# Questions for a Charged Surface with One Phenylalanine

What should a binder do with a phenylalanine on a loop, when the helices around it are crowded with charge? The target is molybdopterin synthase from Methanosarcinales archaeon ANME-1 ERB7, possibly a single domain of it, and the binder is an 87-residue miniprotein. All structures and binding outcomes here are computer predictions; nothing has been measured.

Target sequence: MITEQDISIDGAVRAMKKSDIGAIVTFIGAVRADEGLKGMAVEIKDNAQAELEQLKRDAVDTFDIEAVEIIHRHGLLEVGDDIVAILVGAKHRTEAFRACEYLIDLLRINETIRLKELR

Starting binder sequence: NRRREFTVKVRRNGRLHEFRISVRIRDKGLDVDIDVTGRGDILTIEIDVDGRVRTFTVELPDPDERAAERAAYIALGLARKVARELQ

The predicted pose of the binder on its target:
Amino acid sequence: MITEQDISIDGAVRAMKKSDIGAIVTFIGAVRADEGLKGMAVEIKDNAQAELEQLKRDAVDTFDIEAVEIIHRHGLLEVGDDIVAILVGAKHRTEAFRACEYLIDLLRINETIRLKELR
Amino acid sequence: NRRREFTVKVRRNGRLHEFRISVRIRDKGLDVDIDVTGRGDILTIEIDVDGRVRTFTVELPDPDERAAERAAYIALGLARKVARELQ
């Protein structure tokens, strides 16, 4: 999901809970305070949403996991703002951690969502 | 037919994040050959789909003893994208 709105982590976790999910791993990427950094511009291409959905499907095909949610902001962000939340629900924690790491790595190199530091 | 075949070769020179991985995938009649070279924080990934070659240079942040495993998954994700673009 791509949005301009703040990310509700509690809401996303509650929405993912199901009886067959024994672990939920959550990653939150945020704009860090760095020397000289004033904010972040997040630009998206028209196919960004479709690419996120395909990435989620690929993760389910690769790891033994039950659910994936990706919430990515776009537009102008300030230091301290959340950029992205990745949630992975699985029966057991090891697959949830592995799939989450996979999604972080693949999302970082995704060309349909571009992060530009504002300095 | 989604049959996959992996051949992974890891070459090390005494460091966990200096390696080479070769992976072969066959999907729906397409041969996908993946070569990954890792050195420091940089991955060079070559994906060959039925003779059509694409090369990616990507940064692998925070490499540790699992760097080769992470690199293999990154390369697999990129290979799936390339294969889909050809279908």

The phenylalanine is the target's Phe63. Around it lie acidic residues (Glu51, Asp58, Asp61, Glu101, Asp105) and basic ones (Arg98, Arg108). The binder meets them with its long helix, the loop before it, and strands. Each mutant is compared with the parent sequence, the best design so far.

## Lys81Tyr

Q: Position 81 is on the binder's helix. What happens when a flexible positive charge becomes an aromatic ring with a hydroxyl?

A: Predicted affinity stays about level, so the parent sequence stands. Lys81 only grazes the target's Glu51 and Glu111. Tyr81 lies against both and hydrogen-bonds to Glu111, while the binder's Arg54 and Arg84 gain salt bridges to Glu111 and Glu51. Perhaps the new contacts merely offset the loss of a positive charge beside two acids.

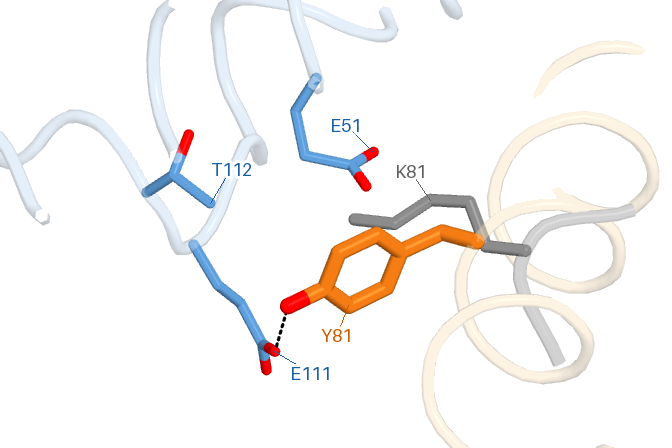
Lys81Tyr, with the old side chain in gray, the new one in orange, and the target's Glu51, Glu111 and Thr112 in blue. Only one of the repeated predictions is pictured each time, with dashes for its possible hydrogen bonds; some don't hold up in repeat predictions, and the text doesn't count them.

## Arg2Asn

Q: Arg2 is on the binder's first strand. What does a shorter, neutral side chain do there?

A: The mutant is predicted to bind about as well as the parent sequence, which is kept. Arg2 has only a marginal contact with the target's Asp61, and Asn2 has no lasting one. Presumably there was little to lose.

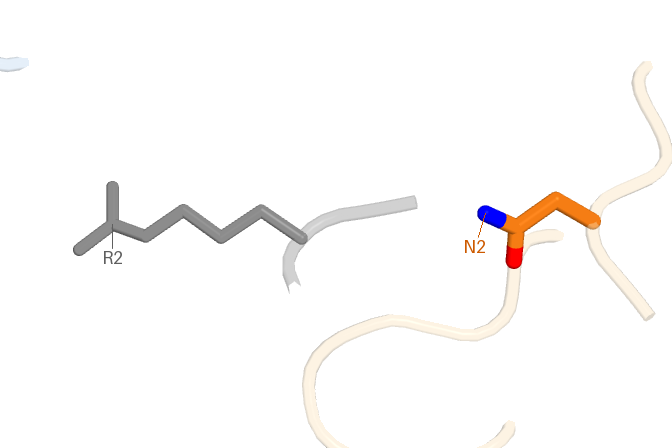
Arg2Asn, with the old binder laid onto the new pose; no target residue is close enough to be drawn.

## Arg80Thr

Q: Arg80 is on the helix. What if its long charged side chain is cut back to a small hydroxyl?

A: Almost no change in predicted affinity; the parent sequence remains. Arg80 lies against the target's Asp58, hydrogen-bonds to its backbone, and also reaches Thr62. Thr80 keeps only a faint touch on Asp58. Meanwhile the binder's Arg3 bonds to the backbone of Phe63 and forms a salt bridge with the target's Asp64, and Arg4 pairs backbone to backbone with Asp61. These gains may compensate for the loss.

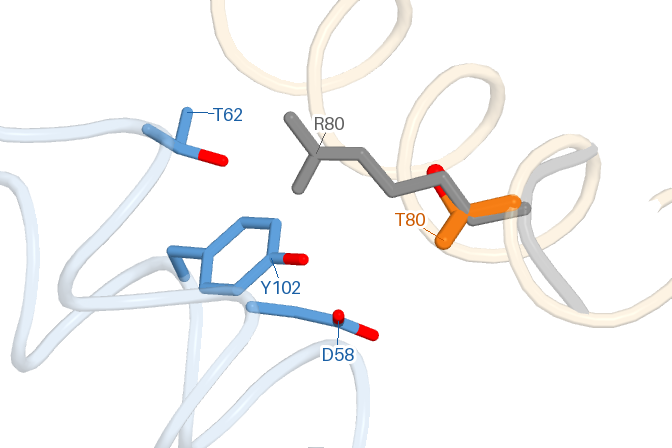
Arg80Thr beside the target's Asp58, Thr62 and Tyr102.

## Pro61Trp

Q: Pro61 is in the loop leading to the helix. What does a large aromatic ring add?

A: Nothing clear: predicted affinity is roughly unchanged, and the mutation is not carried forward. Pro61 packs against the target's Arg108, and so does Trp61. Extra size seems to bring no new kind of contact.

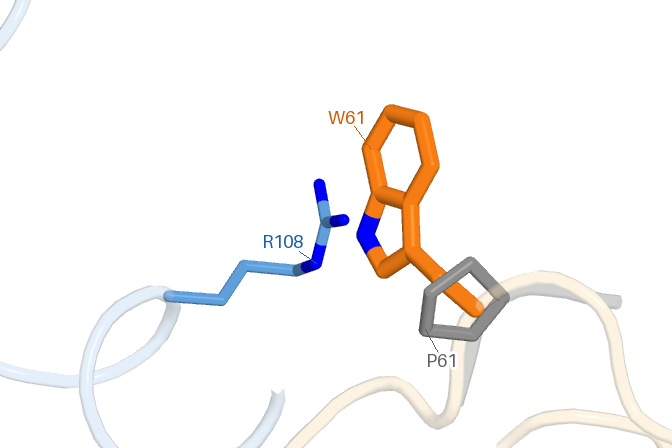
Pro61Trp beside the target's Arg108.

## Arg66Leu and Arg84Asp

Q: Arg66 is in the loop before the helix, Arg84 near the helix's end. What if one becomes greasy and the other acidic?

A: The double mutant is predicted to bind far worse, and the parent sequence stays. Arg66 forms a salt bridge with the target's Glu101, despite lying near the like-charged Arg98; Arg84 pairs with Asp58 and packs on Gln54. Neither replacement holds a steady contact. Losing two positive charges from an acidic area is a likely cause, though the two mutations cannot be separated.

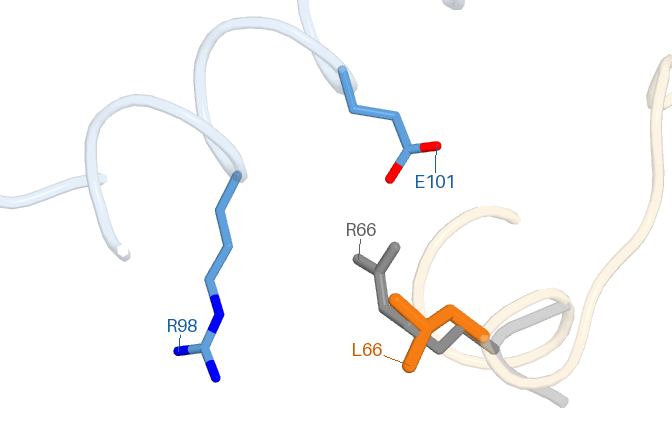
Arg66Leu beside the target's Arg98 and Glu101.

## Glu59Arg and Leu78Asn

Q: Glu59 is on the last strand, Leu78 on the helix. What follows from reversing a charge and making a greasy side chain polar?

A: Predicted affinity falls sharply, and neither mutation is kept. In the parent sequence, Glu59's backbone hydrogen-bonds to the target's Arg108 and Leu78 packs on Ile109. The mutant gives no trustworthy arrangement, so its contacts cannot be read. Polar Asn is a poor match for Ile109, but the share of each mutation is unknown.

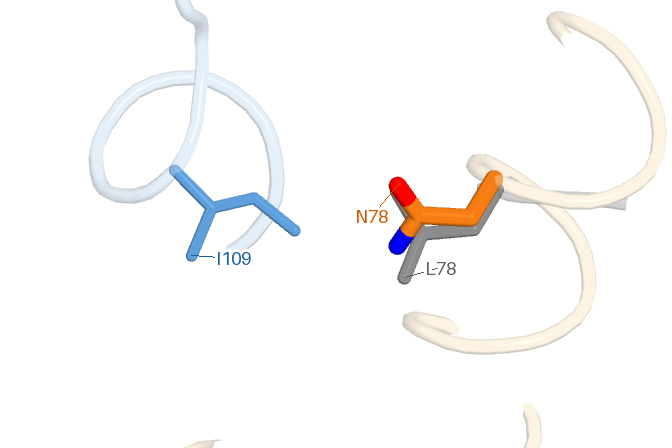
Leu78Asn beside the target's Ile109.

## Leu60Lys and Glu69Gln

Q: Leu60 is in the loop, Glu69 at the start of the helix. What if the first gains a charge and the second loses one?

A: This mutant too is predicted to bind far worse, leaving the parent sequence in place. Glu69 forms a salt bridge with the target's Arg98, whereas Leu60 has no steady contact. The model again settles on no reliable pose. Neutral Gln cannot make that salt bridge, which may contribute, but Leu60Lys is not ruled out.

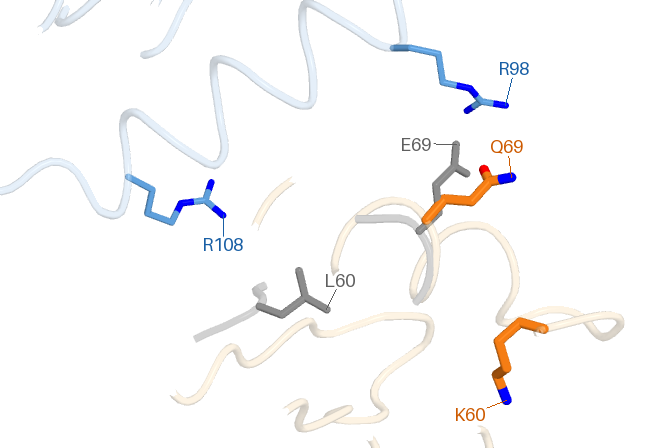
Glu69Gln and Leu60Lys, with the target's Arg98 and Arg108.

## Tyr73Met

Q: Tyr73 is on the helix, facing the phenylalanine. Can a flexible, nonpolar side chain replace the ring?

A: Predicted affinity is about the same, and Tyr73 stays in the parent sequence. Tyr73 packs on the target's Thr62, Phe63 and Tyr102; Met73 keeps the latter two. Its nonpolar bulk probably still suits those aromatic neighbors, even as Arg66 and Arg80 lose some packing.

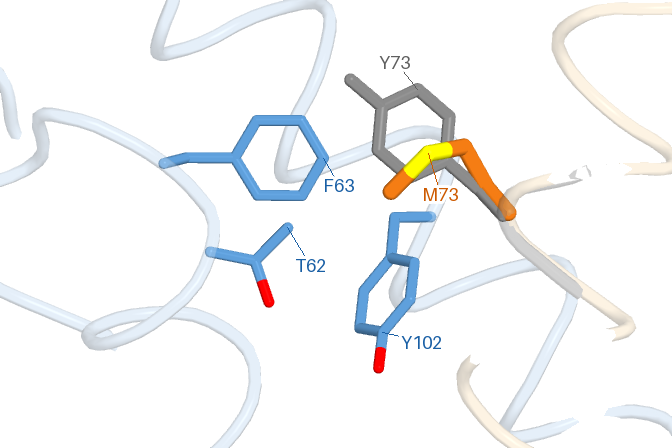
Tyr73Met beside the target's Thr62, Phe63 and Tyr102.

## Arg24Glu

Q: Arg24 is on the binder's second strand. What happens when its charge is reversed?

A: The mutant is predicted to bind far better, and Glu24 enters the parent sequence. Arg24 has no steady contact. After a shift in pose, Glu24 packs on the target's Asp61 and pairs with it backbone to backbone; Val23 and Arg26 also reach Asp61, Arg26 through a salt bridge. Two acids side by side should repel, so the benefit more likely comes from how the strand now meets the target.

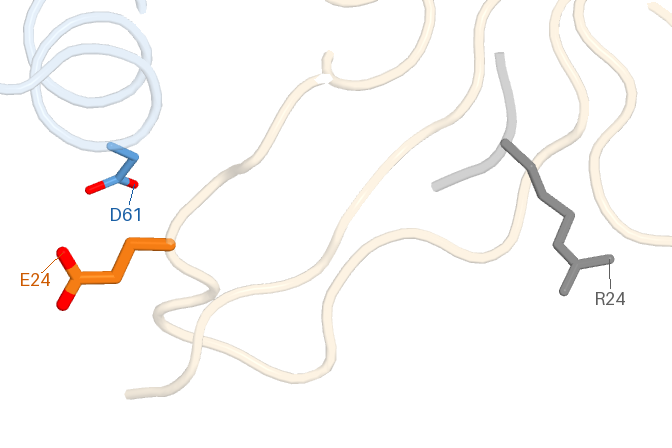
Arg24Glu beside the target's Asp61, with the old binder laid onto the new pose.

## Arg66Lys

Q: Back in the loop before the helix, does a different positive side chain serve as well as Arg66?

A: No: predicted affinity drops steeply, and Arg66 is retained. Arg66 forms a salt bridge with the target's Glu101; Lys66 holds no steady contact, although Arg70 takes up Glu101. The pose shifts, and Glu24 loses its backbone pairing with Asp61 while Arg26 bonds to Val60 and Thr62. Positive charge alone appears insufficient here.

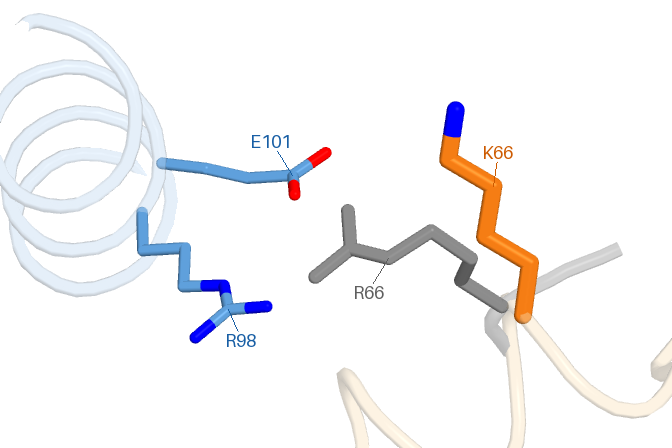
Arg66Lys beside the target's Arg98 and Glu101.

## Glu24Arg and Pro61Glu

Q: What if strand position 24 returns to Arg while loop position 61 becomes acidic?

A: The pair is predicted to bind far worse than the parent sequence, which keeps Glu24 and Pro61. Glu61 adds a salt bridge to the target's Arg108, but Arg24 has no steady contact, and Val23 and Arg26 also leave Asp61. Losing the strand's contacts plausibly outweighs the new charge pair.

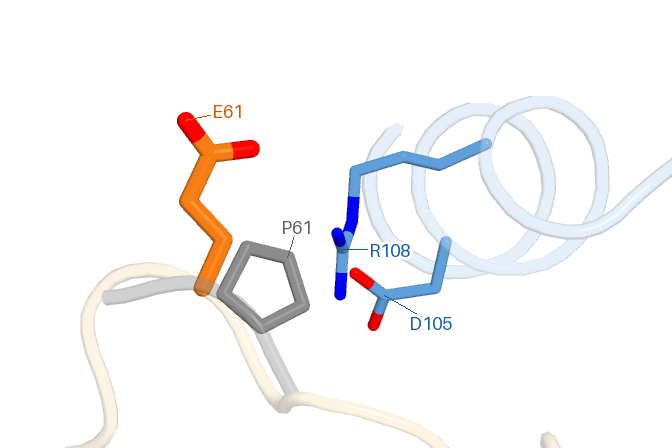
Pro61Glu beside the target's Asp105 and Arg108.

## Pro61Glu and Ala83Ile

Q: Now Glu24 stays. What do an acidic loop residue and a bulkier helix residue do together?

A: Predicted affinity increases, and both mutations join the parent sequence. Glu61 still packs on the target's Arg108 and adds a salt bridge, a sensible match of charges. Position 83 has no steady contact before or after. Val23 moves from Asp61 to Thr62, and Arg26 loses its salt bridge. Glu61 offers the visible explanation, but Ala83Ile may also matter.

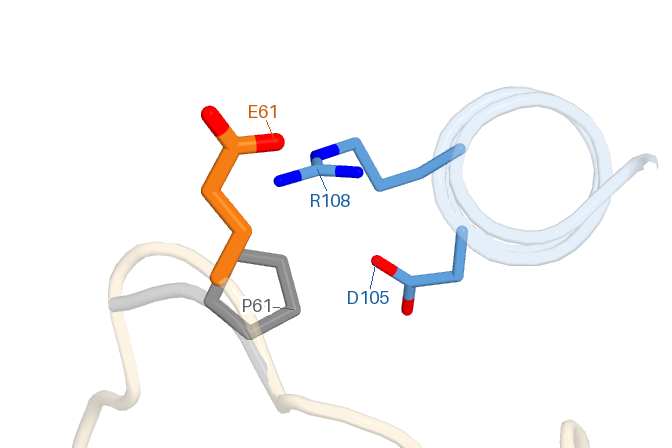
Pro61Glu beside the target's Asp105 and Arg108, here in the mutant that also carries Ala83Ile.

## Val23Arg

Q: Val23 is on the second strand, next to Glu24. What does a long, charged side chain do there?

A: It is predicted to bind far worse, so Val23 remains. Arg23 still packs on the target's Thr62 and even hydrogen-bonds to its backbone. Yet Glu24 loses its packing and backbone pairing with Asp61. The larger side chain may disturb how the strand sits.

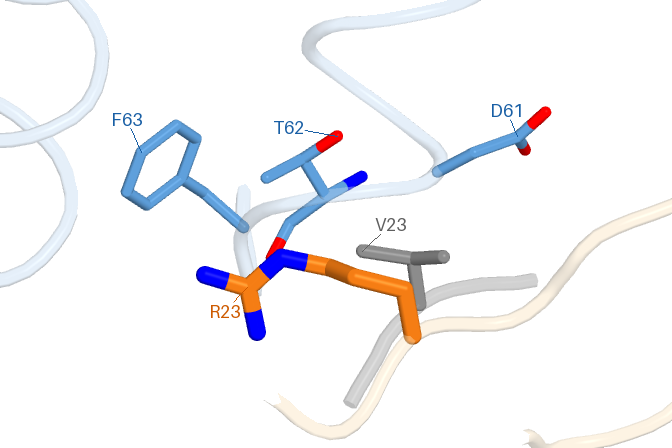
Val23Arg beside the target's Asp61, Thr62 and Phe63.

## Arg70Lys and Leu78Phe

Q: Both positions are on the helix. Are a like-charged swap and a larger greasy side chain tolerated together?

A: Predicted affinity decreases greatly, and the parent sequence is unchanged. Lys70 keeps the salt bridge with the target's Asp105 but no longer packs on Glu101, and it lies near the like-charged Arg108. Phe78 still packs on Ile109. The pose shifts and Glu24 loses Asp61. Phe's extra size could be responsible, but so could Lys70.

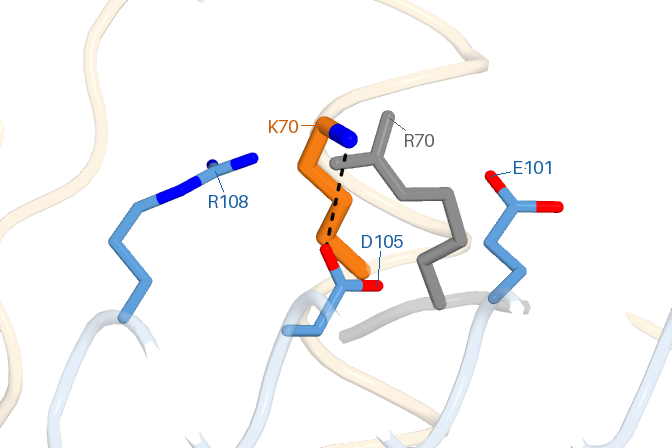
Arg70Lys beside the target's Glu101, Asp105 and Arg108.

## Tyr73Gln

Q: Position 73 again: what if the ring becomes a polar, uncharged chain?

A: The mutant is predicted to bind much worse; Tyr73 stays. Gln73 packs only on the target's Tyr102, giving up Thr62 and Phe63. Arg80 gains a hydrogen bond to Thr62, but Val23 and Glu24 lose their strand contacts. A polar amide is probably a poor partner for Phe63.

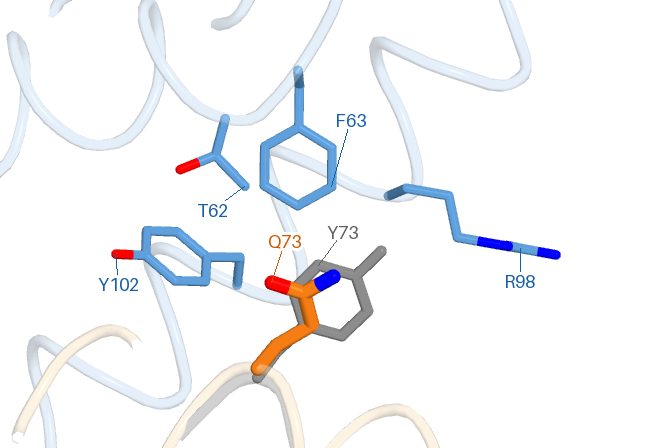
Tyr73Gln beside the target's Thr62, Phe63, Arg98 and Tyr102.

## Tyr73His

Q: Would a smaller, more polar ring do at the same position?

A: Again, predicted affinity falls far below that of the parent sequence, which is kept. His73 still packs on the target's Phe63 and Tyr102, just as Met73 did, so those contacts alone don't explain the drop. Thr62 is lost, as are Glu24's contacts with Asp61, despite new hydrogen bonds from Arg80. His's polarity may be the difference.

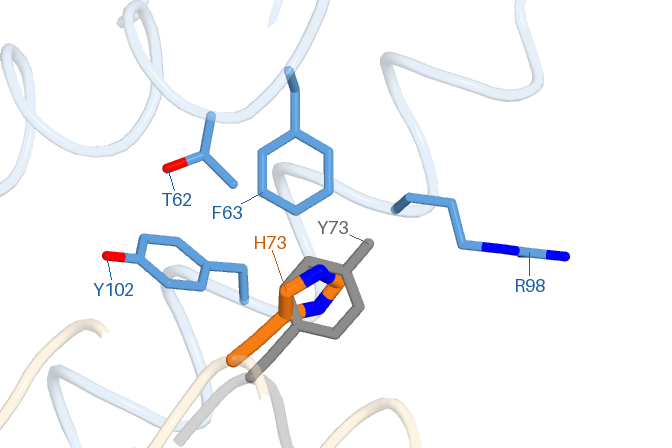
Tyr73His beside the target's Thr62, Phe63, Arg98 and Tyr102.

## The final design

The best design carries Arg24Glu, Pro61Glu and Ala83Ile, and is predicted to bind far better than the starting one.

Final binder sequence: NRRREFTVKVRRNGRLHEFRISVEIRDKGLDVDIDVTGRGDILTIEIDVDGRVRTFTVELEDPDERAAERAAYIALGLARKVIRELQ

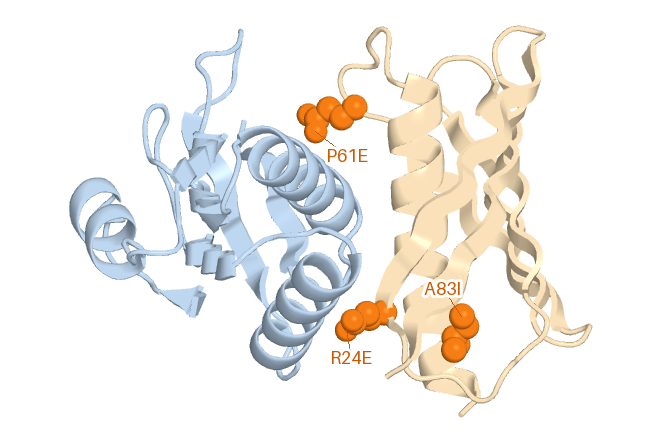
The whole final complex, with the target in pale blue, the binder in pale orange, and the side chains that differ from the start as orange spheres.

## What this target wants from a binder

The predictions favor a strand that meets Asp61 through its backbone, with Glu at 24 and a compact Val at 23. Facing Phe63 and Tyr102, position 73 favors Tyr; Met was tolerated in the starting design, while Gln and His fared badly in the later one.

Charges need matching partners. Arg66 suits Glu101, and even Lys fails to replace it. Glu61 suits Arg108, though its gain came together with Ala83Ile. Arg70 facing Asp105, Arg84 facing Asp58 and Glu69 facing Arg98 look worth keeping, but their mutations were only tested in pairs. The same doubt covers Leu78, whose greasy side chain fits Ile109.

Positions 2 and 81 seem forgiving, as did 80 in the starting design. The main things to avoid are polar side chains facing Phe63, bulky charge at 23, and any change that pulls the strand away from Asp61.